# Shaping a nanobody against a metal-dependent transcriptional regulator

How can a binder grip a helical surface where greasy side chains lie among charged ones? Leucine, isoleucine and methionine invite close packing, but covering the neighboring glutamates, lysines and arginines strips away water that needs replacing with polar partners. This site poses that problem on a metal-dependent transcriptional regulator from an unclassified Anaerotignum, possibly one domain of the full protein.

Target sequence: MTITPALENYLKIILELNEMGGGARVTNISQRFDVTKATVSQTVKRLMKHGLVTKDEGGAIFLTDFGKEKAMEVRNRNLVIKGFLTEVLGLDRQVSEEDACRMEHLISCETVEKLKGYLLKSR

Starting nanobody: QVQLQESGGGLVQPGGSLRLSCAASGSNVFILNMGWYRQAPGKQRELVAAIGLFGVTKYADSVKGRFTISRDNAKNTVYLQMNSLKPEDTAVYYCTAKSFLRGLLYWGQGTQVTVSS

In silico complex, binder last:
């Protein structure tokens, strides 16, 4: 199964909402992305179909174990890329933030692990 | 490895405003969540506000609508804009940050906020 960049962005936000306050709400996601509630609901249905999230009886959205794994992978890619660009290449932090945002959806897991290796080197 | 430097505390009259800042520094500093806790004399430390790497926020009920948390990821800095301050907001305010690589929660030394006429 291939998780699209759009779905990955939802997973990131749902992960943070779950970590901070438990269940995510369509309204919270709608406000964060500045999109309609209808668009969010359609995307959440796709996430449910892929086994990435569930809803409880009150409509609160939670990552499944599989969904959490995938959300944490996206977060890891963002942080590793950003860290490599700033700490190893010495790029300006603003440039690194922007570039990590663009790259996080497109770079392979193997590449991320190699970048992480360079980033973790310290004496 | 993460150092937190708070600023912006002080004495203010009821109804006034303050803006707290907290910068995280250190080698390989990758911060997931940042936030603010406060502790009034004789009370337990309580969460005031938190903000995630991707901008999701959480507020204590007692400050919702009056305080706004924000962060600048390029500066590893979190801000707390405190409006409509009340005497019960008087406390030492502590910055927190959770590191990505080590998973540790770090605390600043605290900054005093005093709201009195």
């Amino acid at each position: 199964m291939t998780i699209t960049p759009a779905l990955e962005n939802y997973l990131k936000i749902i992960l943070e909402l779950n970590e901070m306050g438990g269940g995510a709400r369509v309204t919270n996601i709608s406000q964060r992305f500045d999109v309609t509630k209808a668009t969010v609901s359609q995307t959440v249905k796709r996430l449910m179909k892929h086994g990435l999230v569930t809803k409880d009886e009150g409509g609160a959205i939670f990552l499944t174990d599989f969904g959490k794994e995938k959300a944490m992978e996206v977060r890891n890619r963002n942080l590793v890329i950003k860290g490599f660009l700033t700490e190893v290449l010495g790029l300006d932090r603003q440039v690194s933030e922007e570039d990590a945002c663009r790259m996080e959806h497109l770079i392979s897991c193997e590449t991320v692990e190699k970048l992480k290796g360079y980033l973790l080197k310290s004496r | 490895q993460v150092q937190l430097q708070e600023s912006g505390g002080g004495l203010v009259q009821p109804g006034g405003s303050l803006r707290l800042s907290c910068a995280a520094s250190g080698s390989n500093v990758f911060i997931l969540n940042m936030g603010w806790y406060r502790q009034a004399p004789g009370k337990q430390r309580e969460l005031v506000a938190a903000i995630g790497l991707f901008g999701v926020t959480k507020y204590a009920d007692s400050v919702k609508g009056r305080f706004t948390i924000s962060r600048d990821n390029a500066k590893n800095t979190v801000y707390l804009q405190m409006n409509s301050l009340k005497p019960e907001d008087t406390a030492v305010y502590y910055c927190t940050a959770k590191s990505f690589l080590r998973g540790l929660l770090y605390w600043g030394q605290g900054t005093q906020v005093t709201v009195s006429s």

All structures here are generated by models, and all effects on binding are predictions drawn from them, not measurements. Numbering runs sequentially along each chain, without an antibody scheme.

At the start, the nanobody's CDR2 loop directs backbone hydrogen bonds at target Glu16, while CDR1 and CDR3 pack around target Leu79. Each round makes two substitutions in the template, the best design so far, and is judged against it.

## Round 1: asparagine 33 to isoleucine, leucine 53 to asparagine

Predicted binding hardly moves. Position 33 only grazes target Met20 with either side chain. Asn53 keeps the backbone bond to target Glu16 and trades packing on Leu79 for a hydrogen bond to Lys82, while binder Leu101 leaves target Leu120. These changes may cancel, and the template stays.

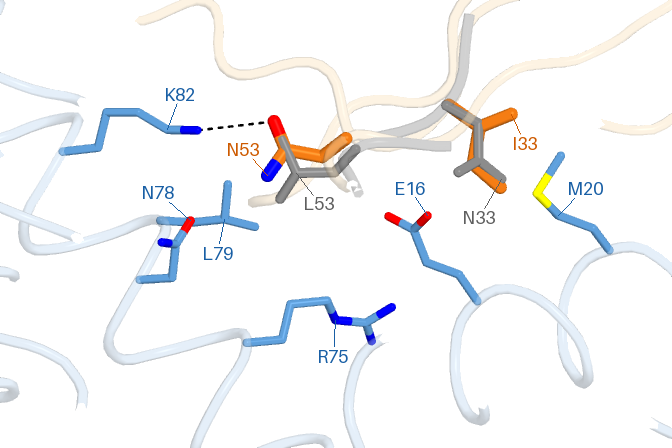
Leucine 53 to asparagine and asparagine 33 to isoleucine near target Glu16, Met20 and Lys82, with old side chains gray, new ones orange and target residues blue. In every panel, a dashed line is a polar contact in that particular model; the text counts only contacts that most of the models share.

## Round 2: asparagine 33 to tryptophan, valine 56 to tyrosine

The result is a large predicted loss, with no reliable binding arrangement. Val56 nestles against target Ile13, Glu16, Leu17 and Met20, where tyrosine may be too big. The bulky tryptophan could equally be responsible.

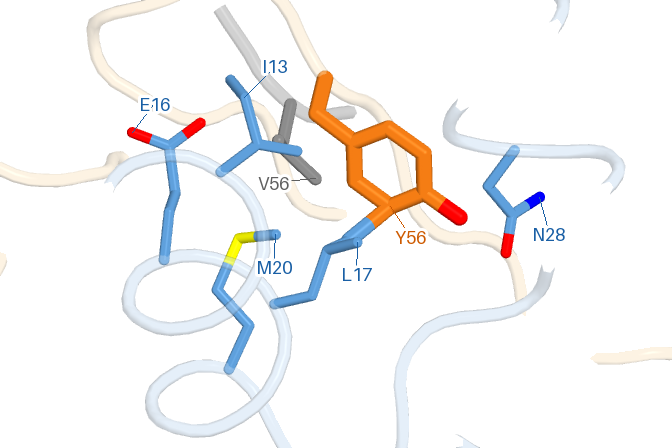
Valine 56 to tyrosine beside target Ile13, Glu16, Leu17 and Met20.

## Round 3: asparagine 28 to histidine, leucine 53 to lysine

This pair brings a predicted loss. His28 remains at the fringe, as asparagine was. Lys53 preserves leucine's contacts but puts a positive charge near target Lys82, so repulsion is a plausible cost.

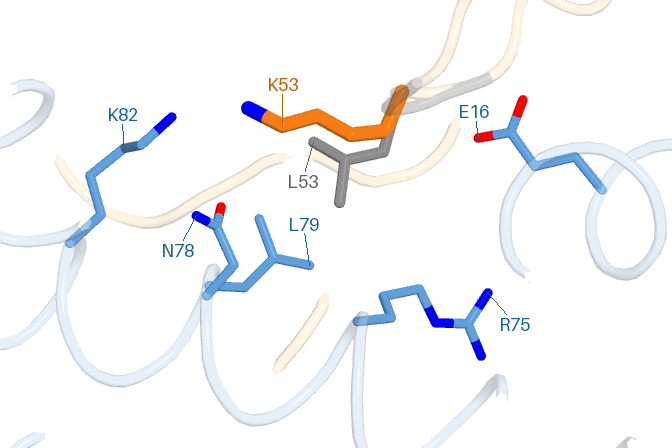
Leucine 53 to lysine near target Glu16, Leu79 and Lys82.

## Round 4: phenylalanine 30 to glycine, glycine 52 to tyrosine

A large predicted loss follows, and the complex cannot be placed with confidence. Glycine removes the ring that covers target Gly83, Glu87 and Leu119. Tyrosine adds a ring where Gly52 just brushes target Glu16 and Met20. Either the gap or the crowding could be the cause.

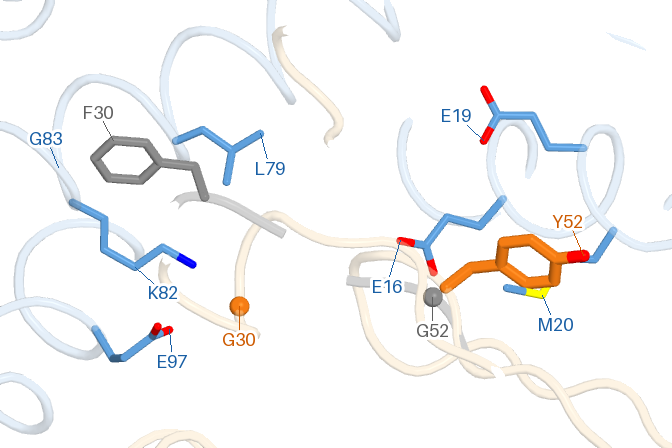
Phenylalanine 30 to glycine and glycine 52 to tyrosine, laid onto the template's pose near target Glu16, Met20 and Gly83.

## Round 5: isoleucine 51 to tyrosine, glycine 52 to serine

The predicted loss is large, again without a dependable model of the complex. Both original residues hardly touch the target, so lost contacts explain little. The substitutions may instead distort CDR2, since glycine permits backbone shapes that other residues resist.

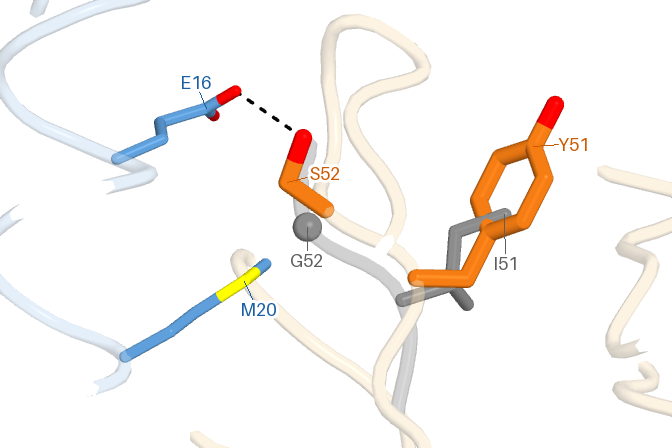
Glycine 52 to serine and isoleucine 51 to tyrosine beside target Glu16 and Met20.

## Round 6: leucine 53 to methionine, phenylalanine 54 to arginine

Here the models give a large predicted loss and no settled placement. Methionine resembles the leucine that rests on target Leu79. Arginine is the likelier problem, replacing a ring packed between target Lys12 and Arg75 with another positive charge.

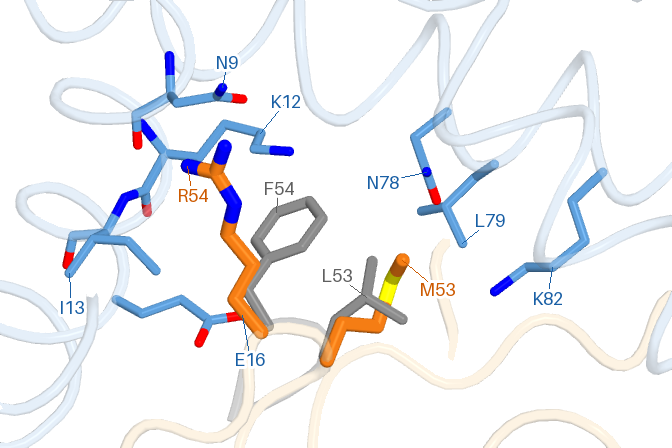
Phenylalanine 54 to arginine and leucine 53 to methionine, laid onto the template's pose near target Lys12, Glu16 and Leu79.

## Round 7: isoleucine 51 to aspartate, phenylalanine 100 to tyrosine

The variant shows a predicted loss. Tyr100 keeps target Leu79 but shifts from Asn76 to Arg75. Hydrogen bonds appear to target Gly21 and Arg93, yet binder Val56 loses its backbone bond to Glu16. Asp51 still barely reaches the target, and its charge may unsettle CDR2 at a normally inward-facing position.

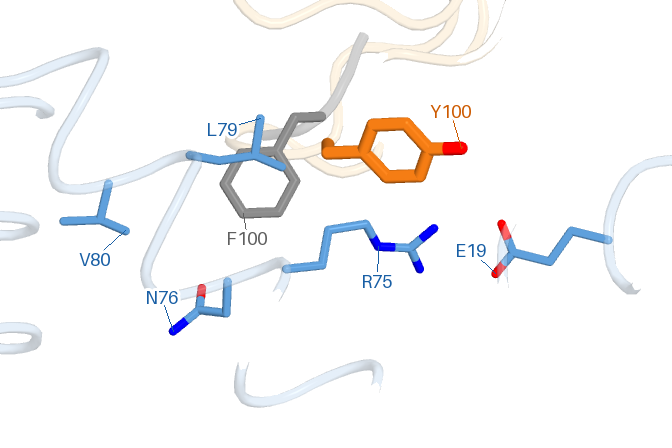
Phenylalanine 100 to tyrosine near target Arg75, Asn76 and Leu79.

## Round 8: leucine 32 to isoleucine, glycine 52 to asparagine

These substitutions produce a large predicted loss and leave the docking uncertain. Isoleucine could disturb Leu32's packing on target Arg75 and Leu79. Suspicion falls more on position 52, since this loss recurs with different side chains there.

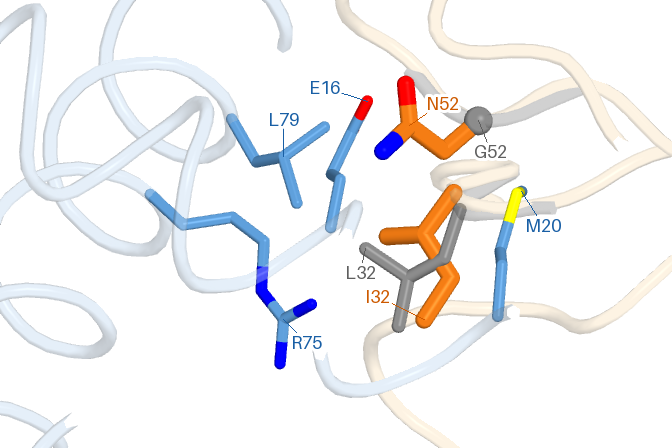
Leucine 32 to isoleucine and glycine 52 to asparagine, laid onto the template's pose near target Glu16, Arg75 and Leu79.

## Round 9: leucine 53 to valine, phenylalanine 54 to tyrosine

The pair yields a predicted gain. Val53 maintains leucine's contacts with target Glu16 and Leu79. Tyr54 retains the ring's packing on target Lys12, Glu16, Arg75 and Asn78, adds a hydrogen bond to Asn78, and reaches Ile13, which binder Val56 releases. A hydroxyl plausibly suits these partly polar surroundings, though valine may contribute too. Both substitutions enter the template.

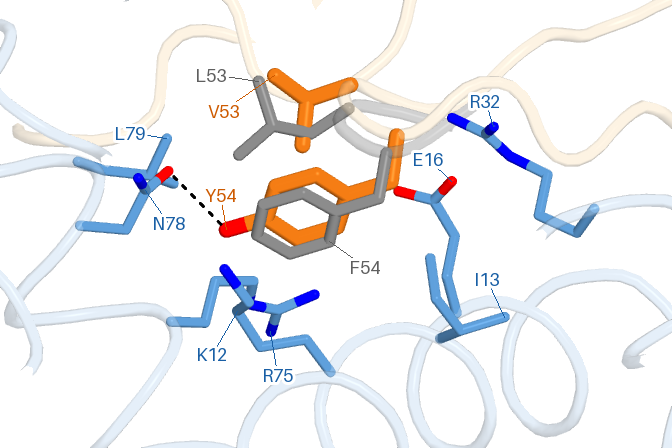
Phenylalanine 54 to tyrosine and leucine 53 to valine among target Ile13, Glu16, Asn78 and Leu79.

## Round 10: phenylalanine 30 to arginine, tyrosine 54 to phenylalanine

The outcome is a predicted loss. Arg30 forms a salt bridge with target Glu87 but leaves Gly83. Phe54 cannot hydrogen bond to target Asn78, and binder Gly55 and Val56 lose their backbone bonds to Glu16. The salt bridge and a few new contacts elsewhere apparently fail to compensate.

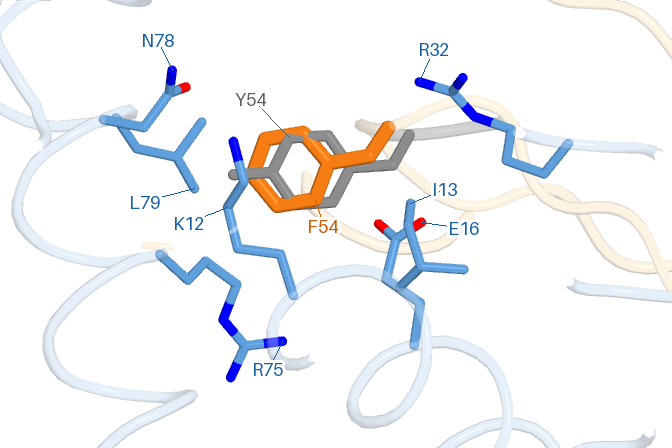
Tyrosine 54 to phenylalanine near target Glu16, Arg75 and Asn78.

## Round 11: asparagine 28 to isoleucine, phenylalanine 30 to isoleucine

Together these give a predicted gain. Ile28 surrenders a backbone bond to target Glu87, while Ile30 adds Leu79 to its packing on Gly83. Binder Leu101 gains target Lys116 as Phe100 leaves Val80. A compact, branched side chain at 30 may fit the helix better, although neither substitution is tested alone. Both join the template.

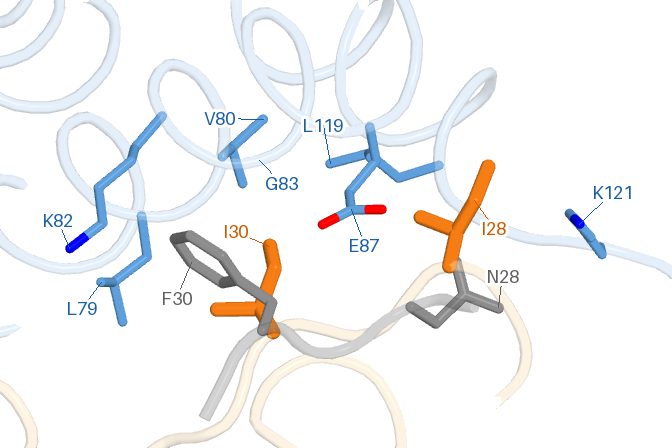
Phenylalanine 30 to isoleucine and asparagine 28 to isoleucine near target Leu79, Gly83 and Glu87.

## Round 12: isoleucine 30 to leucine, leucine 101 to alanine

A predicted loss results. Leu30 holds target Leu79 but swaps Gly83 for Leu119. Alanine is too short to maintain Leu101's packing on target Lys116, Leu119 and Leu120, and uncovering that patch probably accounts for much of the cost.

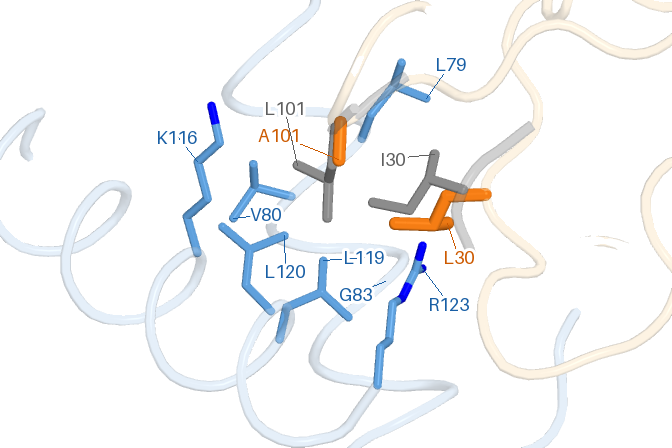
Isoleucine 30 to leucine and leucine 101 to alanine near target Leu79, Gly83, Leu119 and Leu120.

## Round 13: isoleucine 28 to aspartate, phenylalanine 100 to tyrosine

Predicted binding is essentially level. Asp28 loses isoleucine's faint touch on target Glu87. Tyr100 preserves packing on target Asn76 and Leu79 and adds a hydrogen bond to Asn76, which may merely repay the cost of shedding water. The template is unchanged.

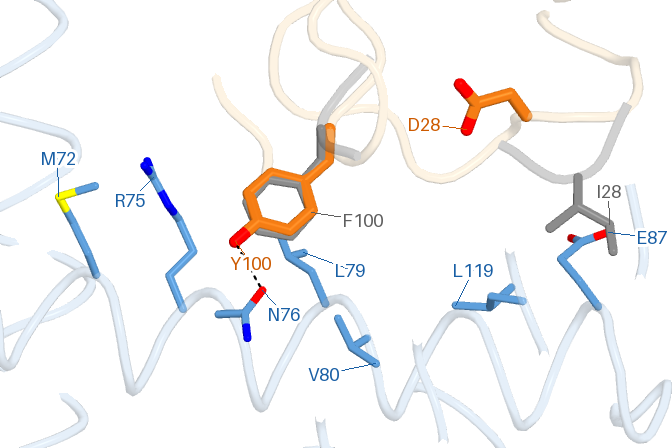
Phenylalanine 100 to tyrosine and isoleucine 28 to aspartate near target Asn76, Leu79 and Glu87.

## Round 14: leucine 32 to tyrosine, glycine 52 to threonine

This combination carries a large predicted loss. Tyr32 adds hydrogen bonds to target Glu19 and Arg75, and Thr52 bonds to Glu16 and packs on Met20. However, binder Val53, Tyr54 and Gly55 all lose their backbone bonds to Glu16. A side chain at 52 seems to displace the loop from that carboxylate, which could also explain the earlier glycine replacements.

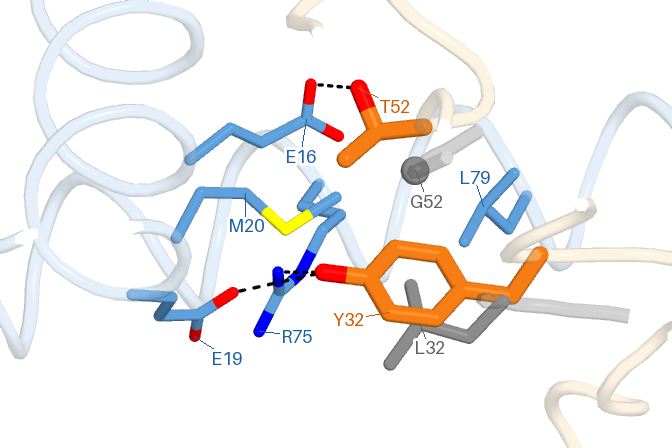
Leucine 32 to tyrosine and glycine 52 to threonine near target Glu16, Glu19, Met20 and Arg75.

## Round 15: isoleucine 28 to lysine, tyrosine 54 to leucine

The comparison shows a predicted loss. Binder Lys28 and Val29 gain backbone bonds to target Glu87. Leu54 still packs on target Lys12, Ile13 and Glu16 but misses Arg75 and Asn78, suggesting that the ring's reach matters more than those added bonds.

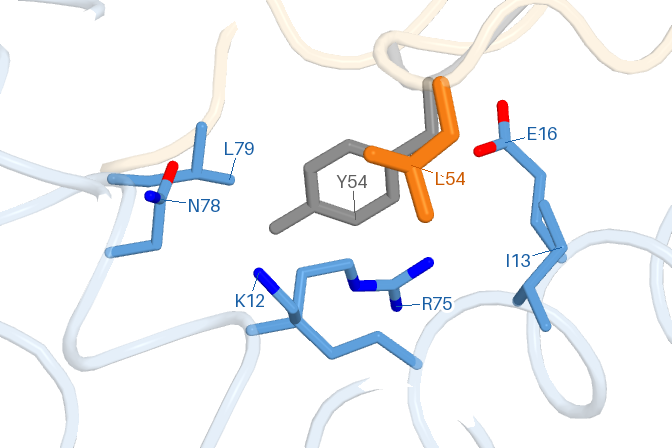
Tyrosine 54 to leucine near target Lys12, Ile13, Arg75 and Asn78.

## Round 16: tyrosine 54 to phenylalanine, arginine 102 to isoleucine

The models return a predicted loss. Ile102 removes a positive charge near target Arg123 but makes no lasting contact. Phe54 gives up target Ile13 and the hydrogen bond to Asn78. As in round 10, the result is consistent with the hydroxyl being useful.

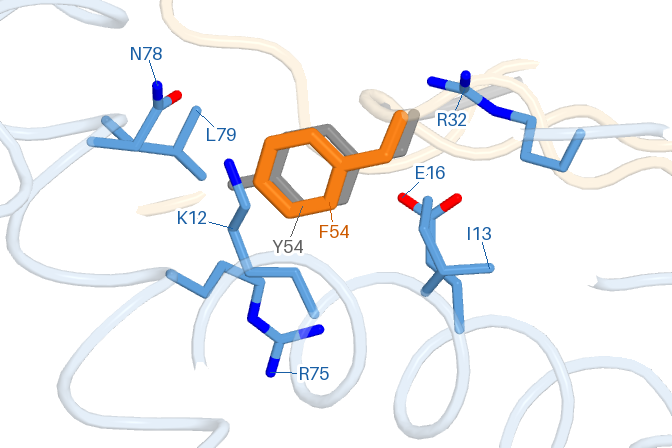
Tyrosine 54 to phenylalanine beside target Ile13, Glu16 and Asn78.

## What this target wants from a binder

The best design is the round 11 template, carrying Ile28, Ile30, Val53 and Tyr54. It shows a large predicted gain over the start, with a confidently modelled interface.

Final sequence: QVQLQESGGGLVQPGGSLRLSCAASGSIVIILNMGWYRQAPGKQRELVAAIGVYGVTKYADSVKGRFTISRDNAKNTVYLQMNSLKPEDTAVYYCTAKSFLRGLLYWGQGTQVTVSS

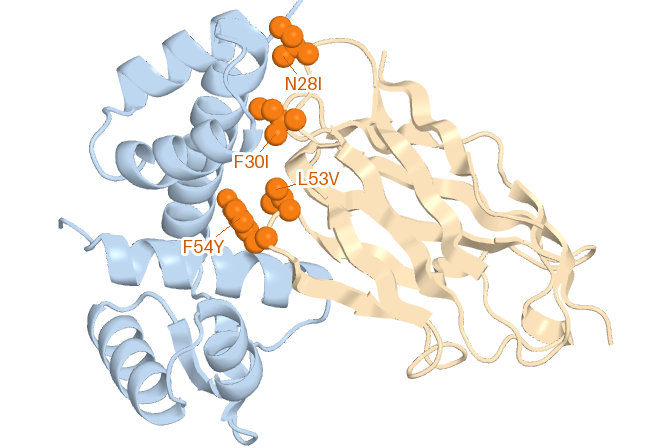
The final complex, with the target pale blue, the binder pale orange and side chains that differ from the start as orange spheres.

The predictions favor a CDR2 whose backbone, from 53 through 56, hydrogen bonds to target Glu16, with glycine at 52. They favor tyrosine at 54, spanning target Ile13 to Asn78, and a compact hydrophobic residue at 56 against target Leu17 and Met20.

Around target Leu79, they favor nonpolar packing from binder Ile30, Val53 and an aromatic ring at 100. Binder Leu32 rests on target Arg75, and Leu101 covers target Leu119 and Leu120. Position 28 appears less demanding.

Although every substitution was tested with a partner, the predictions argue against replacing Gly52, placing positive charges at 53 or 54, crowding 56, or trimming away the side chains at 30 and 101. New hydrogen bonds and salt bridges are not expected to help when they cost the backbone's hold on target Glu16.